Designing a minibinder against a CdiI immunity protein domain

A tyrosine on one of the target's helices stood out at this site, with aromatic and aliphatic side chains of the starting binder gathered around it. The target was a CdiI immunity protein domain-containing protein from Gammaproteobacteria, and the binder was a 73-residue minibinder. None of these binders was made or tested, so all structures and binding effects are computed predictions.

Target sequence: MSRESELRDEFPILAYLLECWYYQGIWTEFKNDEEIWEKAFESAESHGLLAAFNESSTMLGRSETEIHEFIQLFSEANLNADVSYSKEWLYKLYHWLKSRCSGKVL

Starting binder sequence: GLTEEERRIIEKSPNPNKALEAISLNLPFTREDKEEFFRELMAAVESGKYASSTEAPRDVLARVVERKRREQQ

Modelled complex:
């Protein structure tokens, strides 16, 4: 099993978010990450949002290098970022998901 | 419906994401198709129906491909 396959099996929502929504040319369509996330998760409800949040929380426990590797593997957009940018992106996503989850009953 | 090759890729792949890549070569997915796939994946996760992280993507991918094939007919 490849590194990519292992990561996709462990973090499928994050991998598909990057693969489906972070494509070449994305910034001609969206102003910022939050606009992308609003659209990507617009039909998600409590269980789906919690699953995404748990993936982000688990990934944040990994090293900055591992987070960077993950984003580079799955993003089709050239995020063209150093290691600290990748962790910042994930941290923003984690908090965005957390705020969405706080208003939902499990 | 699905071609035999597409069905085999989806069913036999231990990684449904490899299946998506291979199917894109045989049946091009647009940006809108990928967005629809992601939304349907989230709905499948929300349902709680699937026991493992790999089952939902396979089922959703098969449905999206089948729908796209029908739209081309």
């Amino acid at each position: 099993m490849s590194r990519e396959s292992e990561l996709r099996d462990e973090f499928p929502i994050l991998a598909y978010l990057l693969e489906c929504w972070y494509y070449q040319g994305i910034w001609t369509e969206f102003k910022n990450d939050e606009e992308i996330w609003e659209k990507a998760f617009e039909s998600a409800e409590s269980h789906g949002l919690l699953a995404a949040f748990n993936e982000s929380s688990t990934m944040l426990g990994r090293s900055e290098t591992e987070i960077h590797e993950f984003i580079q593997l799955f993003s089709e957009a050239n995020l063209n970022a150093d290691v600290s940018y990748s962790k910042e992106w994930l941290y923003k996503l984690y908090h965005w998901l957390k705020s969405r989850c706080s208003g939902k009953v499990l | 419906g699905l071609t035999e090759e597409e069905r085999r890729i989806i069913e036999k792949s231990p990684n449904p994401n490899k299946a998506l890549e291979a199917i894109s070569l045989n049946l091009p997915f647009t940006r809108e198709d990928k967005e629809e796939f992601f939304r349907e994946l989230m709905a499948a996760v929300e349902s709680g129906k699937y026991a493992s992280s790999t089952e939902a993507p396979r089922d959703v991918l098969a449905r999206v491909v089948e729908r796209k094939r029908r739209e081309q007919q």

That tyrosine, target Tyr16, met Phe37, Phe38 and Leu41 from the binder's third helix and Pro57 from its fourth. Binder Phe38 also reached a largely hydrophobic patch formed by target Leu17, Cys20, Trp21, Ala40 and Phe41. Each design below was built on the best one so far, called the working design, and compared with it.

Design 1. Under Arg31→Phe/Lys34→Leu/Ser53→Phe, predicted binding to the target was far worse. On the binder's third helix, Arg31 had rested against target Tyr23 and formed a salt bridge with Glu29, while Lys34 had touched target Cys20. On the fourth, Ser53 had hydrogen-bonded to the backbone of target Asp9. Hydrophobic side chains cannot supply those polar bonds, but the variant could not be placed reliably, and no single mutation could be blamed.

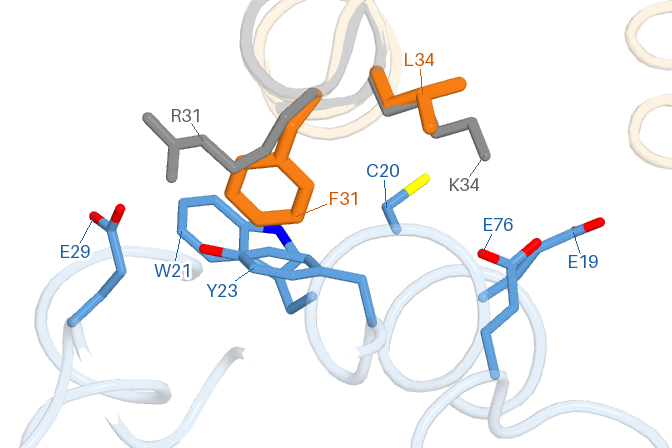
Arg31→Phe/Lys34→Leu laid onto the earlier pose near target Cys20, Tyr23 and Glu29, with old side chains gray, new ones orange and target residues blue. The close-ups each come from a single predicted structure, whose polar contacts are dashed; only those that persist from model to model count as bonds in the text.

Design 2. Against the target, Asn17→Gly made for a worse predicted binder. Neither residue at this loop position held a steady contact with the target, so the interface offered no explanation. Glycine may have made the loop too flexible.

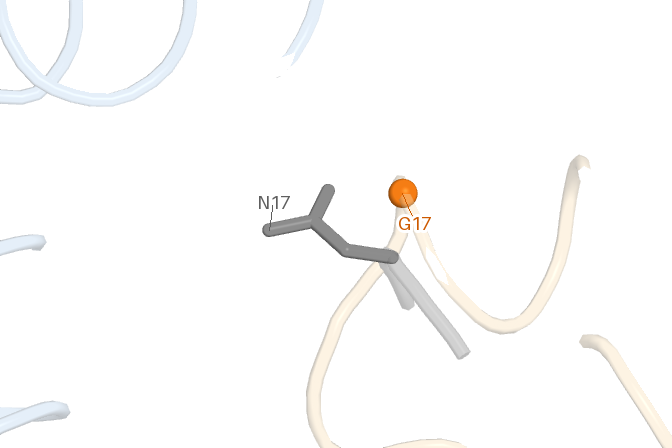
Asn17→Gly, with the old binder laid onto the new pose and no target residue near enough to draw.

Design 3. The complex with the Arg31→Asp/Phe38→Lys/Ser53→Val variant was predicted to hold far less tightly than that with the working design. No dependable pose emerged. In the old arrangement, binder Asp31 would have faced the like charge of target Glu29, Lys38 would have brought a charge into the hydrophobic patch, and Val53 would have lacked serine's hydrogen-bonding hydroxyl. Any of these could have contributed.

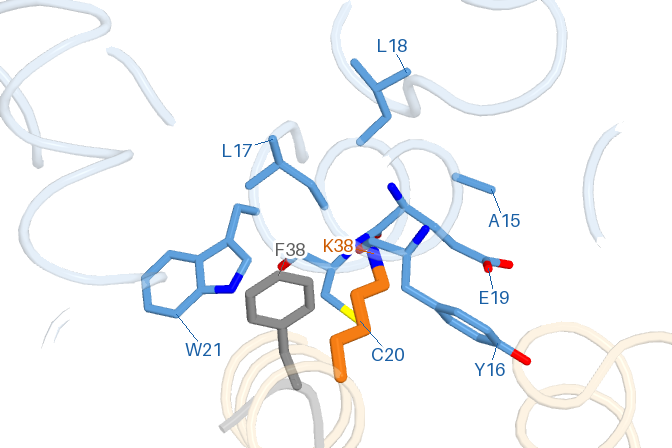
Phe38→Lys laid onto the earlier pose, among target residues including Tyr16, Leu17, Cys20 and Trp21.

Design 4. In our computational screen, Pro57→Phe was predicted to weaken binding. The proline had sat against target Tyr16, whereas phenylalanine found no lasting partner. The binder shifted: its Pro16 reached target Cys20, but its Arg31, Lys34 and Phe37 lost their packing against target Tyr23, Cys20 and Tyr16, respectively. The ring was probably too large for the space.

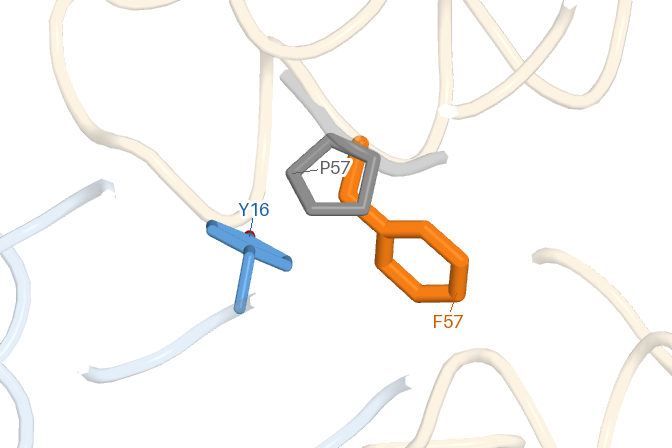
Pro57→Phe and target Tyr16, with the old binder laid onto the new pose.

Design 5. Predicted binding after Phe38→Trp/Thr54→Ser was better than that of the working design. Tryptophan kept the hydrophobic contacts and added a hydrogen bond to the backbone of target Ala40, which its indole NH can donate and phenylalanine cannot. On the fourth helix, Ser54 settled against target Asp9, which threonine had only grazed. Binder Pro16 also gained target Glu19, while binder Met42 lost target Ile13. The new hydrogen bond was a plausible cause, though not an isolated one. Both mutations were carried forward.

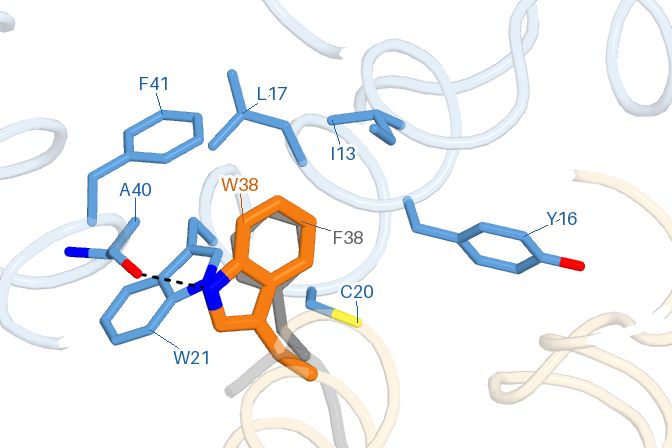
Phe38→Trp among target Ile13, Tyr16, Leu17, Cys20, Trp21, Ala40 and Phe41.

Design 6. Under Lys18→Arg, computed binding to the target was essentially unaffected. The loop lysine had had no regular partner, and arginine formed a salt bridge with target Glu76. As the pose shifted, binder Asn15 and Glu35 gained contacts, but binder Pro14 lost target Arg8 and Tyr16, and binder Lys34 lost target Cys20. Gains and losses may have cancelled, and the mutation was set aside.

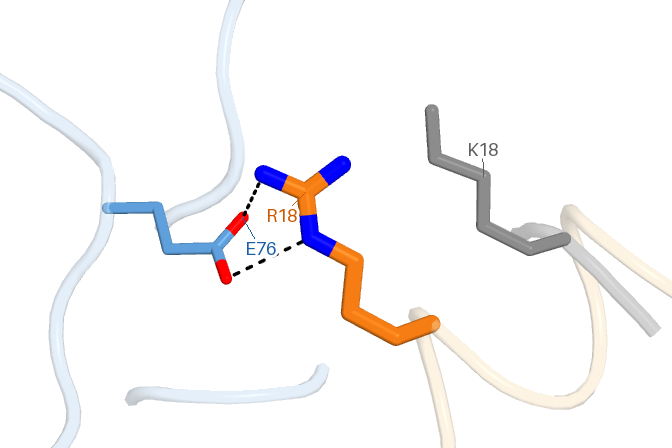
Lys18→Arg and target Glu76, with the old binder laid onto the new pose.

Design 7. Against the target, Met42→Phe made for a worse binder in the prediction. This third-helix methionine had touched target Phe41 and Gly48. Phenylalanine kept both and added Ile13 and Ala44, but binder Trp38 lost target Cys20. A rigid ring one turn away may have crowded the tryptophan where flexible methionine had not.

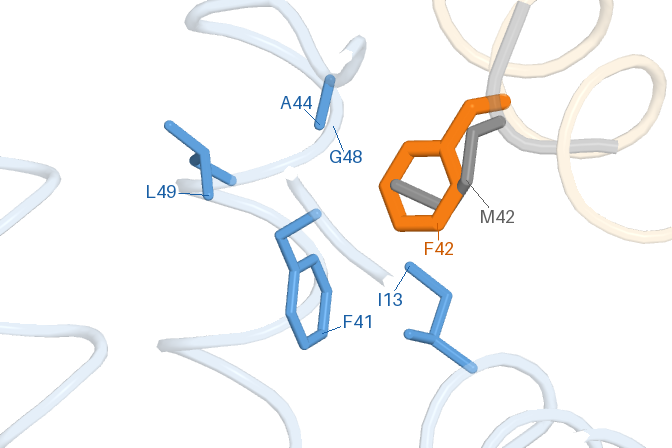
Met42→Phe beside target Ile13, Phe41, Ala44, Gly48 and Leu49.

Design 8. The Lys18→Arg/Pro57→Ala/Gln72→Arg variant was predicted to form a tighter complex than the working design. Binder Ala57 preserved the contact with target Tyr16, Arg18 merely brushed target Glu4, and position 72, near the binder's end, stayed unengaged. Binder Ser53 gained target Ile13, while binder Pro16 lost target Glu19. Alanine is small and suits a helix better than proline, which may have helped, but it was not tried alone. All three mutations entered the working design.

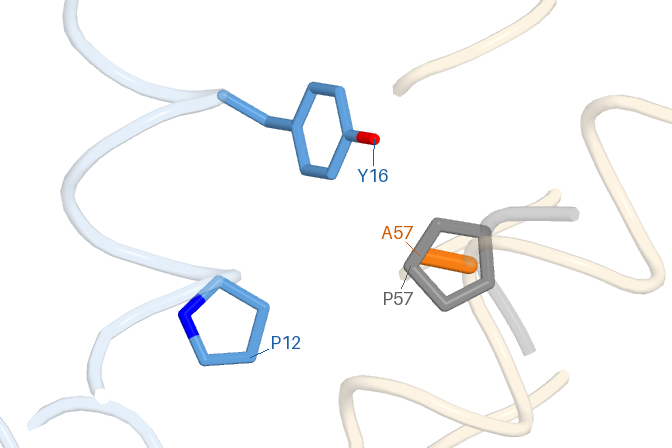
Pro57→Ala beside target Pro12 and Tyr16.

Design 9. In our screen, Arg31→Ala/Ser53→Ile was predicted to weaken binding greatly. The variant had no trustworthy pose. Alanine could not reproduce the arginine's hydrogen bond to target Tyr23 or its salt bridge with Glu29, and branched isoleucine may not have fitted where serine had nestled against target Pro12 and Ile13. The two effects could not be separated.

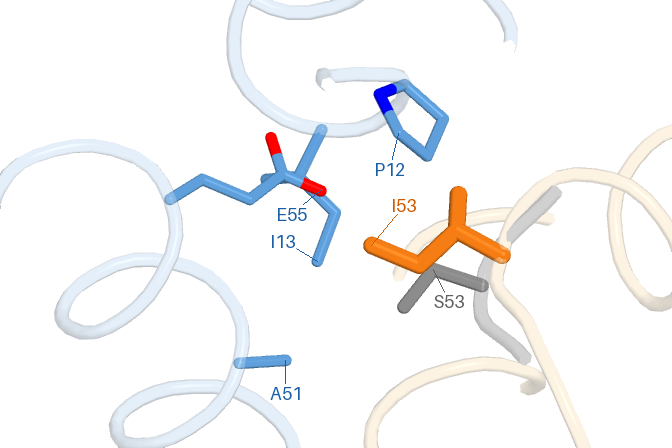
Ser53→Ile laid onto the earlier pose near target Pro12, Ile13, Ala51 and Glu55.

Design 10. Modelled binding after Arg58→Lys was better than that of the working design. The fourth-helix arginine had formed a salt bridge with target Asp9, while lysine made no persistent contact. The contacts did not explain the gain, a reminder that a salt bridge is not always a net benefit. Lys58 was kept.

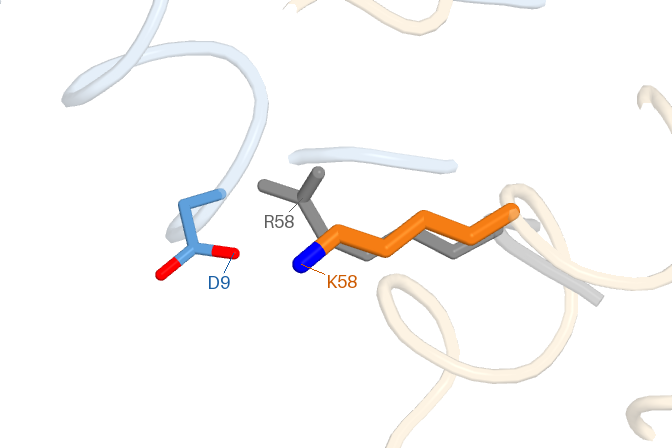
Arg58→Lys near target Asp9.

Design 11. Under Trp38→Ile, predicted binding to the target was far worse. Tryptophan had spanned target Ile13, Tyr16, Leu17, Cys20, Trp21, Ala40 and Phe41, and without it the binder could not be positioned with confidence. Hydrophobicity alone was apparently insufficient, since isoleucine offers neither a broad aromatic face nor a side-chain hydrogen bond.

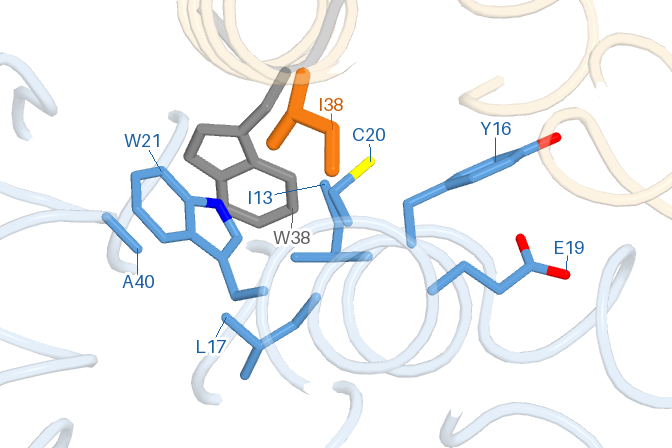
Trp38→Ile laid onto the earlier pose, among target residues including Tyr16, Leu17, Trp21 and Ala40.

Design 12. Against the target, Phe37→Leu made for a worse predicted binder. Leucine still touched target Tyr16 and Cys20, but the binder's loop lost the contacts of its Pro14 with target Arg8 and Tyr16, and of its Pro16 with Tyr16. Binder Pro14 met target Glu4 instead, and binder Lys58 paired with target Asp9. The aromatic ring may have helped seat the loop.

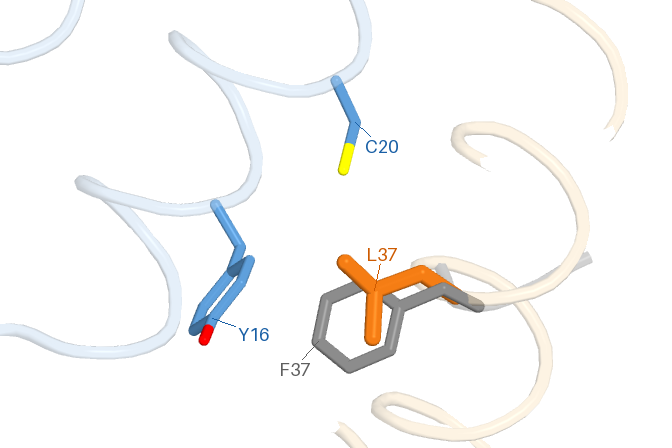
Phe37→Leu beside target Tyr16 and Cys20.

Design 13. The complex with the Phe37→Tyr variant was predicted to hold about as tightly as that with the working design. Tyrosine kept the contacts with target Tyr16 and Cys20, suggesting that the ring mattered and the hydroxyl added little. Phe37 stayed.

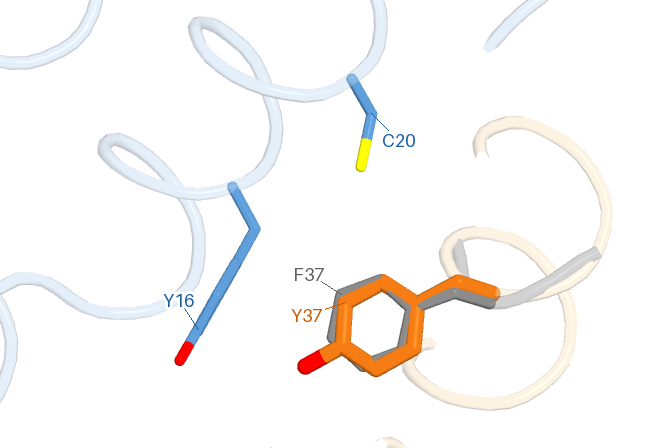
Phe37→Tyr beside target Tyr16 and Cys20.

Design 14. In our screen, Pro14→Met/Phe37→Ala was predicted to weaken binding. Alanine lost target Cys20 and scarcely reached Tyr16. In the binder's loop, Met14 touched target Ser5 and Arg8, and its backbone hydrogen bond went to Arg8 in place of Tyr16. Among other rearrangements, binder Pro16 left Tyr16 while the backbone of binder Ala57 bonded to it. The result fitted a need for a ring at position 37, although losing the stiff proline could also have mattered.

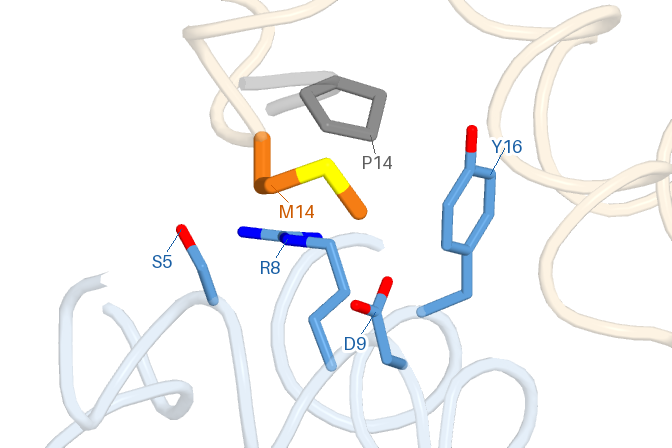
Pro14→Met near target Ser5, Arg8, Asp9 and Tyr16.

Design 15. Computed binding after Leu41→Ile was worse than that of the working design. Both side chains lay against target Tyr16, so the contacts did not account for the difference. Isoleucine branches closer to the backbone, which may have suited the third helix less well.

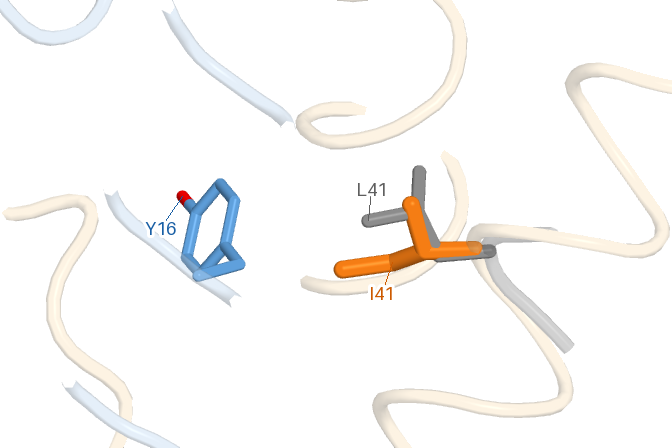
Leu41→Ile beside target Tyr16.

Design 16. Under Arg72→Ala, predicted binding to the target was better. Neither residue engaged the target consistently, so any effect was presumably indirect. Alanine may have steadied the end of the fourth helix or eased repulsion among its positive charges. It joined the working design.

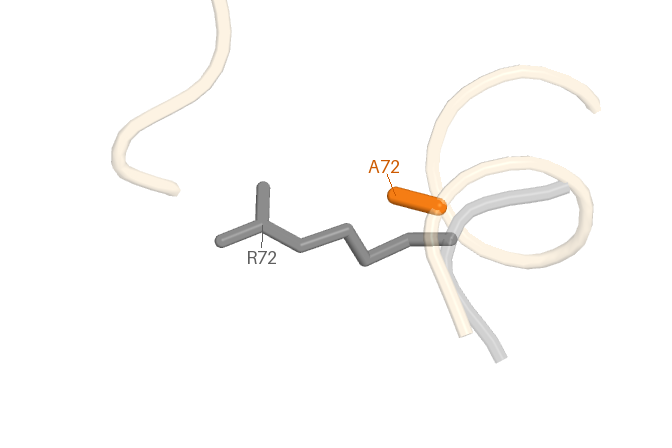
Arg72→Ala, with no target residue near enough to draw.

Design 17. Against the target, Leu41→Ile, now combined with Ala72, made for a far worse predicted binder. Isoleucine again retained target Tyr16, and the backbone of binder Lys12 gained a hydrogen bond to target Ser5. Neither observation explained the loss, but the repeat strengthened the inference that leucine's shape mattered.

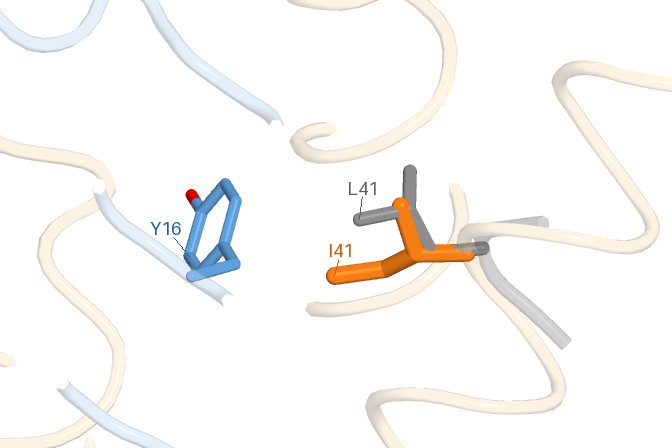
Leu41→Ile next to target Tyr16.

Design 16 was the best overall and was predicted to bind far better than the starting binder. Relative to the start, it carried Lys18→Arg/Phe38→Trp/Thr54→Ser/Pro57→Ala/Arg58→Lys/Gln72→Ala.

Final binder sequence: GLTEEERRIIEKSPNPNRALEAISLNLPFTREDKEEFWRELMAAVESGKYASSSEAAKDVLARVVERKRREAQ

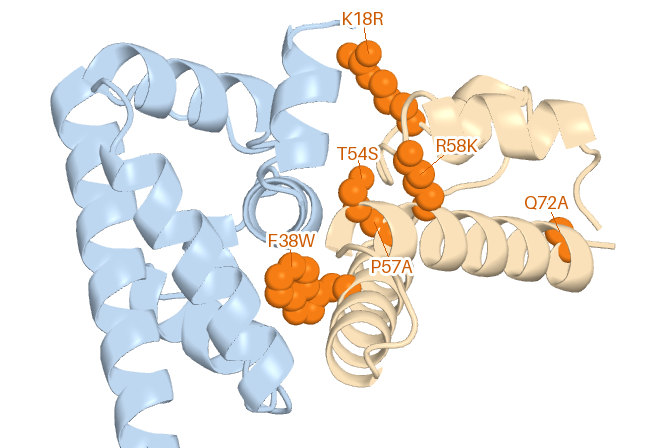
The whole final complex, with the target pale blue, the binder pale orange and side chains that differ from the start as orange spheres.

The predictions favored a binder that filled the target's hydrophobic patch and closely surrounded its Tyr16. On the binder, that meant a large aromatic at 38, with tryptophan also bonding to the backbone of target Ala40, along with phenylalanine or tyrosine at 37, leucine at 41, flexible methionine at 42 and a small residue at 57. The binder's loop from Pro14 to Asn17 added contacts with target Arg8, Tyr16, Glu19 and Glu76. At the edges, the favored designs kept binder Arg31 against target Tyr23 and Glu29, and Ser53 against target Pro12 and Ile13, though neither was changed alone. Lysine at 58 and alanine at 72 were preferred to arginine despite making no steady contact. The predictions disfavored losing the ring at 37 or 38, adding one at 42 or 57, and placing isoleucine at 41 or glycine at 17.